Designing a nanobody against the Mycobacterium tail terminator

Target, the Mycobacterium tail terminator: MTIPILGTPSAYRLTRNYFLAECPARGWPTNFEQRVPDPLPSGRRFWTCELLNTVKPLRFTSSQLLQLRYYDPNGARAEQIAFDAWELWQVMPSFGLVQDVEHAGGPTSQKDPDYPDLERYVITAWVTVVNTNPVITP

Starting nanobody, numbered sequentially along its chain: QVQLQESGGGLVQAGGSLRLSCAASGTTYSVLSMGWYRQAPGKEREFVATISFLGYTNYADSVKGRFTISRDNAKNTVYLQMNSLKPEDTAVYYCAVTLFSEDYRYYWGQGTQVTVSS

All structures and outcomes here are computed predictions, and none has been tested by experiment.

Design 1. S52W puts tryptophan in place of the binder's Ser52, a CDR2 residue that lies against target Glu22 and hydrogen bonds to it. The design ranks far worse than the start, which remains the current lead. The mutant cannot be placed reliably on the target, so its contacts are unknown. Most likely the bulky indole does not fit where a small hydroxyl met the glutamate.

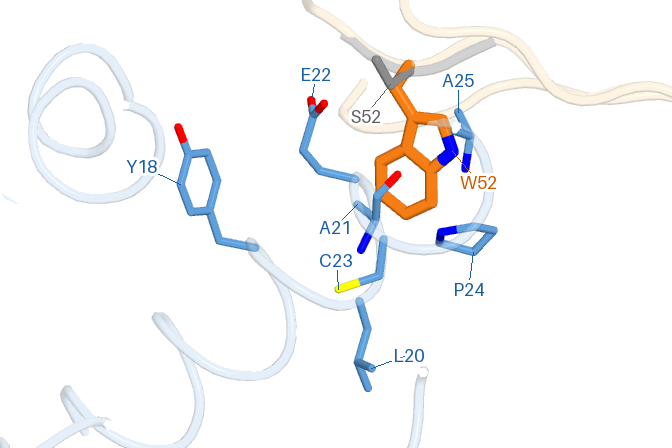
S52W laid onto the earlier design's pose, with the old side chain in gray, the new one in orange and target residues, including Ala21, Glu22 and Ala25, in blue. Each close-up shows one of several predicted models, with close polar atoms joined by dashes; the description keeps to bonds found in a majority of the models.

Design 2. Y56R replaces a CDR2 tyrosine that rests on target Ala25 and Arg26. This mutation is predicted to destabilize the complex greatly and is dropped. Again no trustworthy binding arrangement emerges. A plausible cause is that it removes a flat packing surface while bringing a positive charge close to the target's arginine.

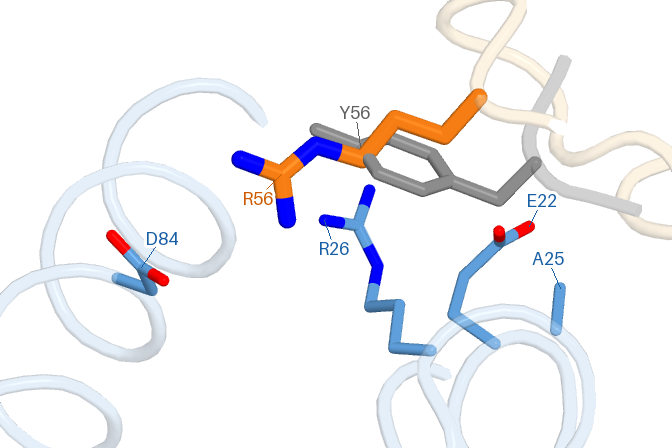
Y56R beside target Glu22, Ala25, Arg26 and Asp84.

Design 3. S33R lengthens a small CDR1 side chain that sits against target Ala21. The result ranks worse, so serine stays. Arginine still touches Ala21, and binder Leu54 gains target Val91, but CDR2 loses packing from Thr50 to target Ala25 and from Ser52 to target Glu22, along with Asn58's hydrogen bond to the backbone of target Pro24. Making room for arginine seems to disturb the neighboring loop.

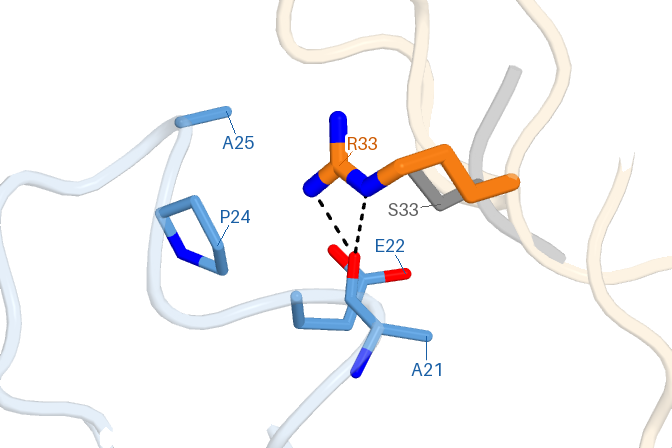
S33R near target Ala21, Glu22, Pro24 and Ala25.

Design 4. T57S removes a methyl group from a CDR2 residue that only grazes target Ala25. It ranks better and becomes the current lead. Serine makes the same marginal contact, while in CDR3 the binder's Phe100 picks up target Leu97. The local contacts do not explain the gain, which may be indirect.

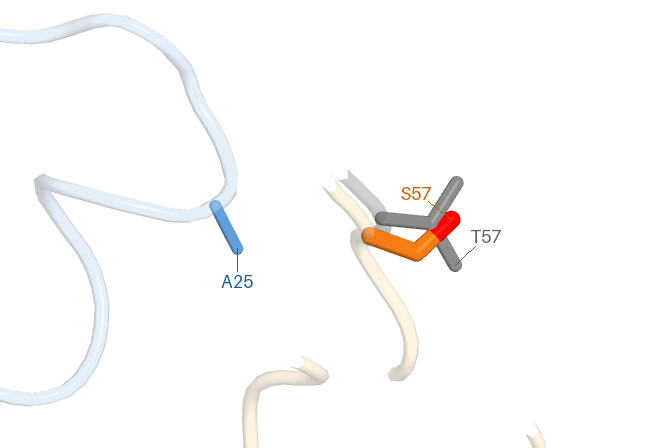
T57S with target Ala25.

Design 5. F53Y adds a hydroxyl to binder Phe53 in CDR2, which packs against target Phe95 and hydrogen bonds through its backbone to target Glu22. The change is predicted to destabilize the complex and is not kept. Tyrosine preserves both interactions, but binder Phe100 loses target Leu97. The hydroxyl may be unwelcome beside this hydrophobic surface, although the contacts give little direct evidence.

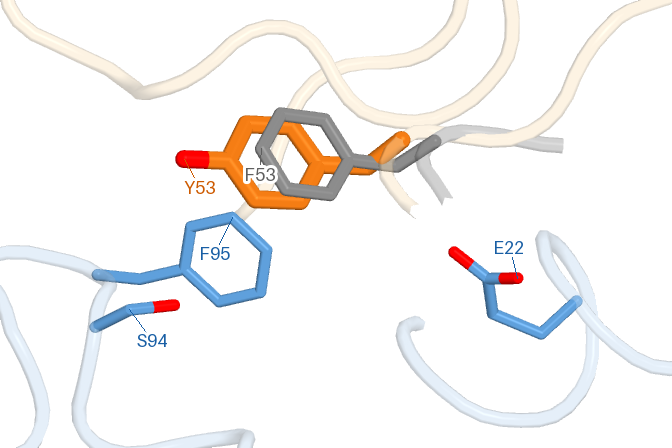
F53Y beside target Glu22, Ser94 and Phe95.

Design 6. Y104F takes the hydroxyl off a CDR3 tyrosine lying on target Asn17 and Leu20. This is predicted to stabilize the complex, and the current lead now carries T57S/Y104F. Phenylalanine keeps those partners and also reaches target Ala21, while binder Glu102 gains a salt bridge to target Arg13. A wholly nonpolar ring probably settles more easily against the leucine and alanine of this helix.

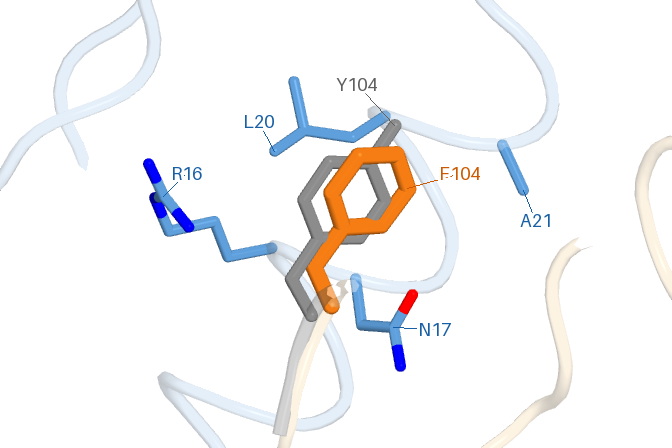
Y104F with target Arg16, Asn17, Leu20 and Ala21.

Design 7. D103E adds a methylene to the CDR3 aspartate that forms a salt bridge with target Arg13. The ranking hardly moves, and the current lead keeps aspartate. Glutamate gives up the bridge and makes a backbone hydrogen bond to target Asn17, while binder Glu102 now packs against Arg13. These changes may offset one another.

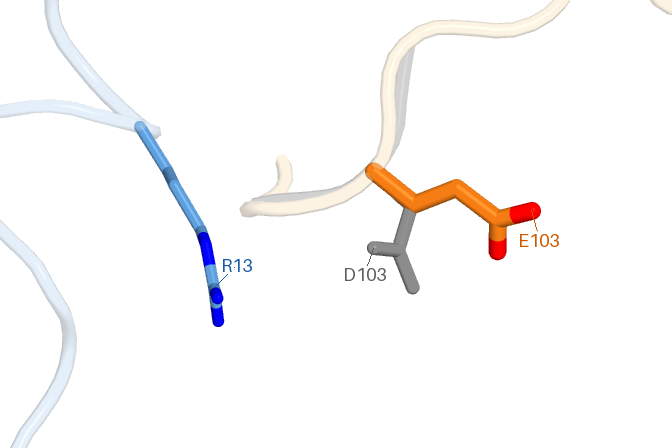
D103E and target Arg13.

Design 8. S101G strips the side chain from binder Ser101 in CDR3, whose backbone hydrogen bonds to target Asn17. The design ranks about level with the current lead and is set aside. Glycine makes the same bond, and binder Glu102 adds packing against target Arg13. Because the bond uses the main chain, the serine side chain appears dispensable.

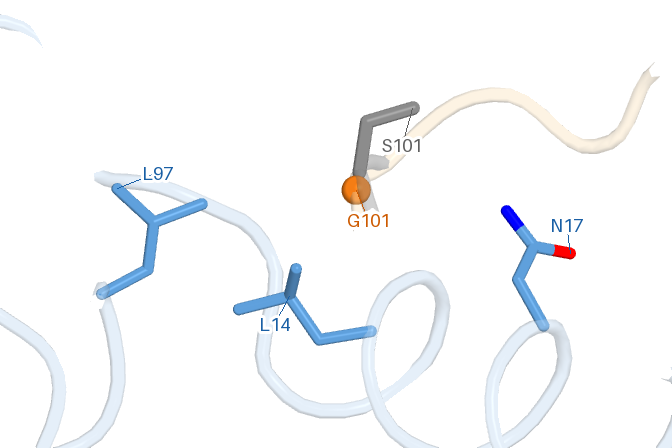
S101G near target Leu14, Asn17 and Leu97.

Design 9. I51K introduces a charge at a CDR2 position that just brushes target Ala25. Predicted stability is essentially unchanged, and the mutation is not adopted. Lysine finds no consistent partner on the target. Binder Phe53 loses its backbone bond to target Glu22, and binder Glu102 its salt bridge to target Arg13, which suggests that neither interaction is critical.

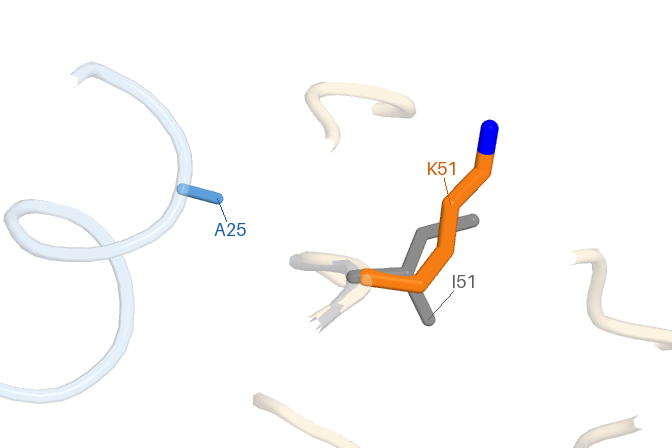
I51K with target Ala25.

Design 10. S101H places an imidazole ring at binder position 101, where serine's backbone bonds to target Asn17. It ranks about the same, leaving the current lead in place. The bond persists with histidine, and binder Glu102 again gains packing on target Arg13. Apparently this position can gain bulk as easily as lose it.

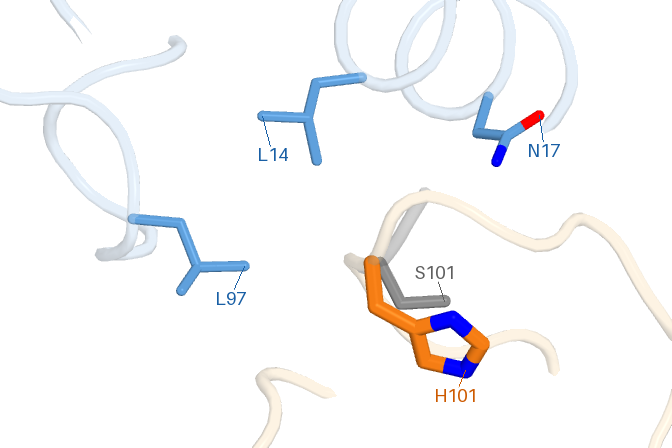
S101H near target Leu14, Asn17 and Leu97.

Design 11. F100L swaps a CDR3 ring for a smaller, branched side chain. In the current lead, Phe100 nestles among target Leu14, Tyr18, Met92, Phe95 and Val98. The mutant ranks far worse and is discarded. Leucine holds Leu14, Met92 and Val98 and gains target Pro93, but no longer meets the aromatic Tyr18 and Phe95. Binder Ser30, Leu32 and Phe53 also pick up Pro93, the latter two losing Phe95. The ring probably both fills this hydrophobic pocket and organizes the packing around it.

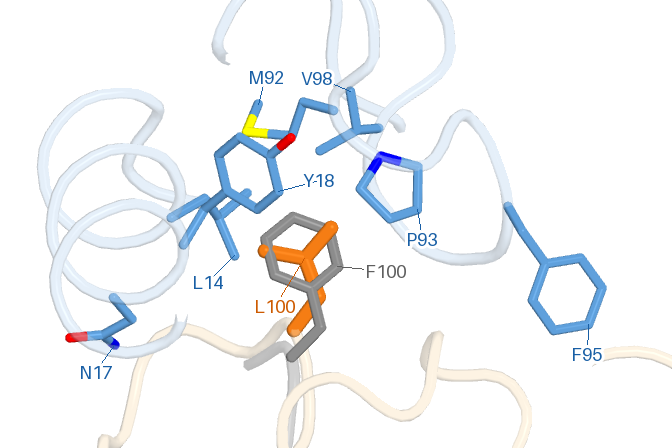
F100L among target Leu14, Tyr18, Met92, Pro93, Phe95 and Val98.

Design 12. L54F enlarges a CDR2 leucine that, in the current lead, makes only glancing contact with target Glu22, Arg26 and Leu88. The design ranks better, so the current lead becomes L54F/T57S/Y104F. Phenylalanine packs against target Glu22, Leu88, Val91 and Phe95. Binder Phe53 loses its backbone bond to Glu22, and binder Glu102 trades its salt bridge with target Arg13 for packing. Covering a hydrophobic patch that leucine scarcely reached seems to outweigh those losses.

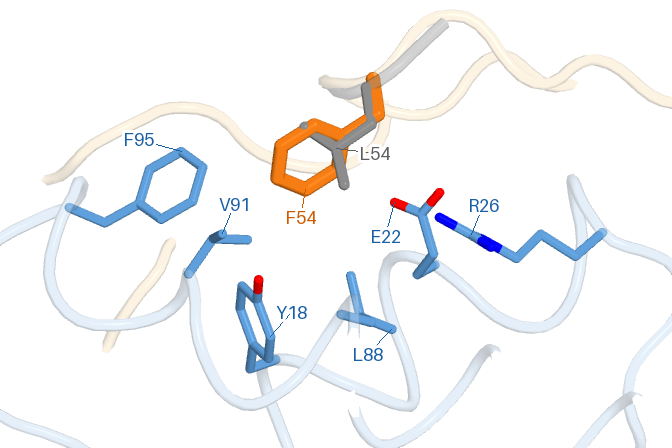
L54F with target Glu22, Arg26, Leu88, Val91 and Phe95.

Design 13. Y29F removes the hydroxyl from a CDR1 tyrosine that leans on target Leu97. No real change in stability is predicted, and tyrosine is retained. The ring still meets Leu97, so the hydroxyl probably contributes little. In CDR3, backbone bonding to target Asn17 shifts from binder Leu99 and Asp103 to Glu102.

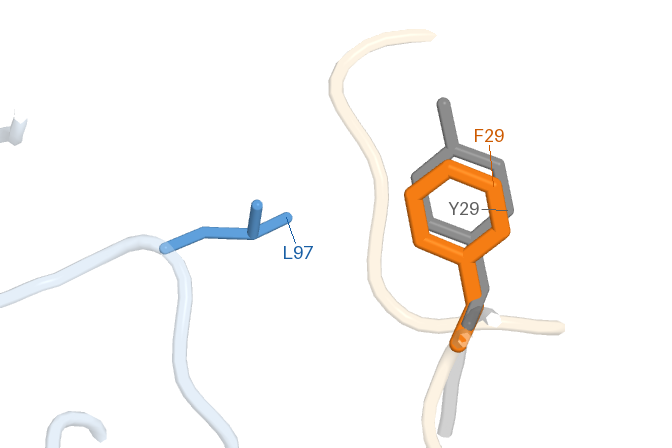
Y29F beside target Leu97.

Design 14. F54I puts isoleucine where the CDR2 phenylalanine contacts target Glu22, Leu88, Val91 and Phe95. It is predicted to destabilize the complex severely, and Phe54 stays. Isoleucine merely skims target Tyr18, Glu22, Arg26, Leu88 and Val91. Binder Phe53 recovers its backbone bond to Glu22, but binder Phe100 loses target Leu97. Like leucine, isoleucine seems to lack the ring's reach, and its branch near the backbone may fit poorly as well.

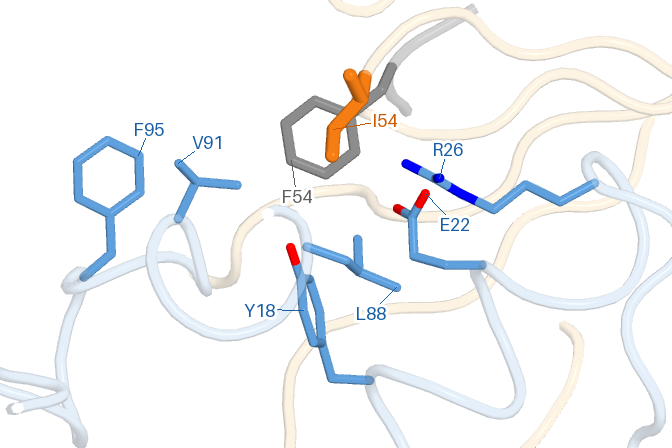
F54I with target Tyr18, Glu22, Arg26, Leu88, Val91 and Phe95.

Design 15. E102L removes the charge from a CDR3 glutamate that lies along target Pro9, Arg13 and Leu14. Its side chain hydrogen bonds to the backbone of target Ser10, and its own backbone to Arg13. The design ranks roughly even with the current lead and is not carried forward. Leucine loses the Ser10 bond but keeps the rest, and its backbone bonds to target Asn17 as those of binder Leu99 and Asp103 let go. Packing may matter more than charge here.

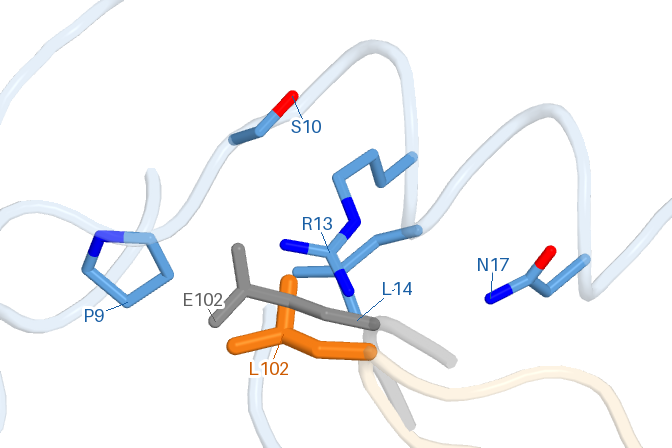
E102L near target Pro9, Ser10, Arg13, Leu14 and Asn17.

Design 16. S101I brings a branched, hydrophobic side chain to the CDR3 position whose backbone bonds to target Asn17. The ranking is much the same, and serine remains. That bond survives, though binder Glu102 loses its backbone bond to target Arg13. As with glycine and histidine, the main chain appears to do the work.

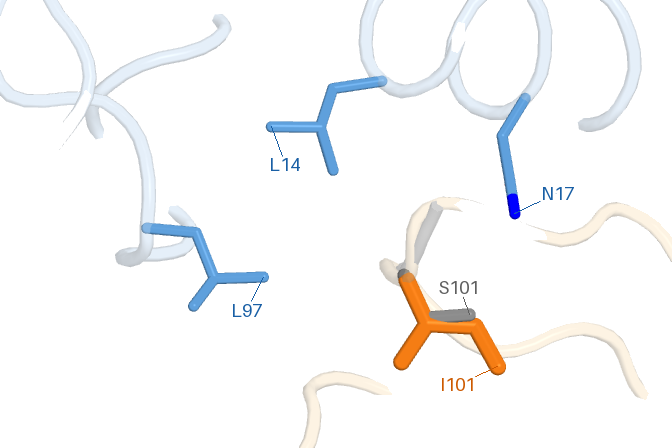
S101I near target Leu14, Asn17 and Leu97.

Design 17. I51V shortens the CDR2 isoleucine that lightly touches target Ala25. It ranks neither clearly better nor worse, so the current lead stands. Valine's contact is just as faint. Together with the lysine result, this suggests that position 51 adds little to the interface.

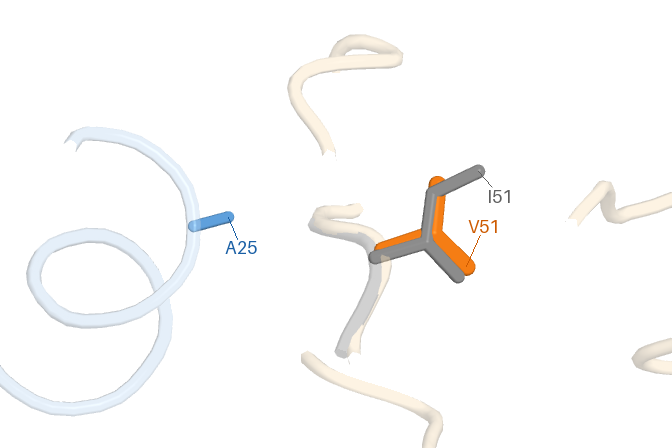
I51V with target Ala25.

The best design overall is design 12, carrying L54F/T57S/Y104F. It ranks far better than the start, and its interface is predicted with confidence.

Final sequence: QVQLQESGGGLVQAGGSLRLSCAASGTTYSVLSMGWYRQAPGKEREFVATISFFGYSNYADSVKGRFTISRDNAKNTVYLQMNSLKPEDTAVYYCAVTLFSEDFRYYWGQGTQVTVSS

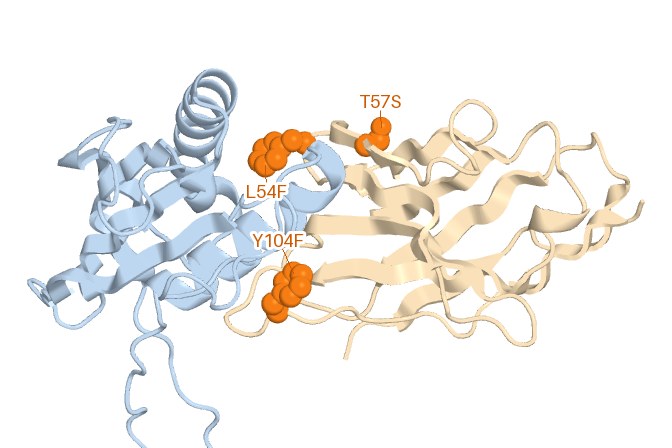
The whole final complex, with the target in pale blue, the binder in pale orange and the side chains that differ from the start as orange spheres.

For this target, the predictions favor aromatic rings on its hydrophobic surfaces. Binder Phe100 fills the pocket around target Leu14, Tyr18, Met92 and Phe95, binder Phe54 covers target Leu88, Val91 and Phe95, and binder Phe104 lies on target Asn17 and Leu20. Phenylalanine is preferred to tyrosine at binder positions 53 and 104, while either serves at 29.

Along the target helix from Ala21 to Arg26, the predictions favor keeping the binder's small Ser33 and Ser52 and its aromatic Tyr56. Serine is also preferred to threonine at 57, for unclear reasons. Binder positions 51, 101, 102 and 103 tolerate the substitutions tried without gaining from them. The changes to avoid, as modelled, are bulky side chains at 33 or 52, arginine at 56, and smaller aliphatic replacements for the rings at 54 and 100.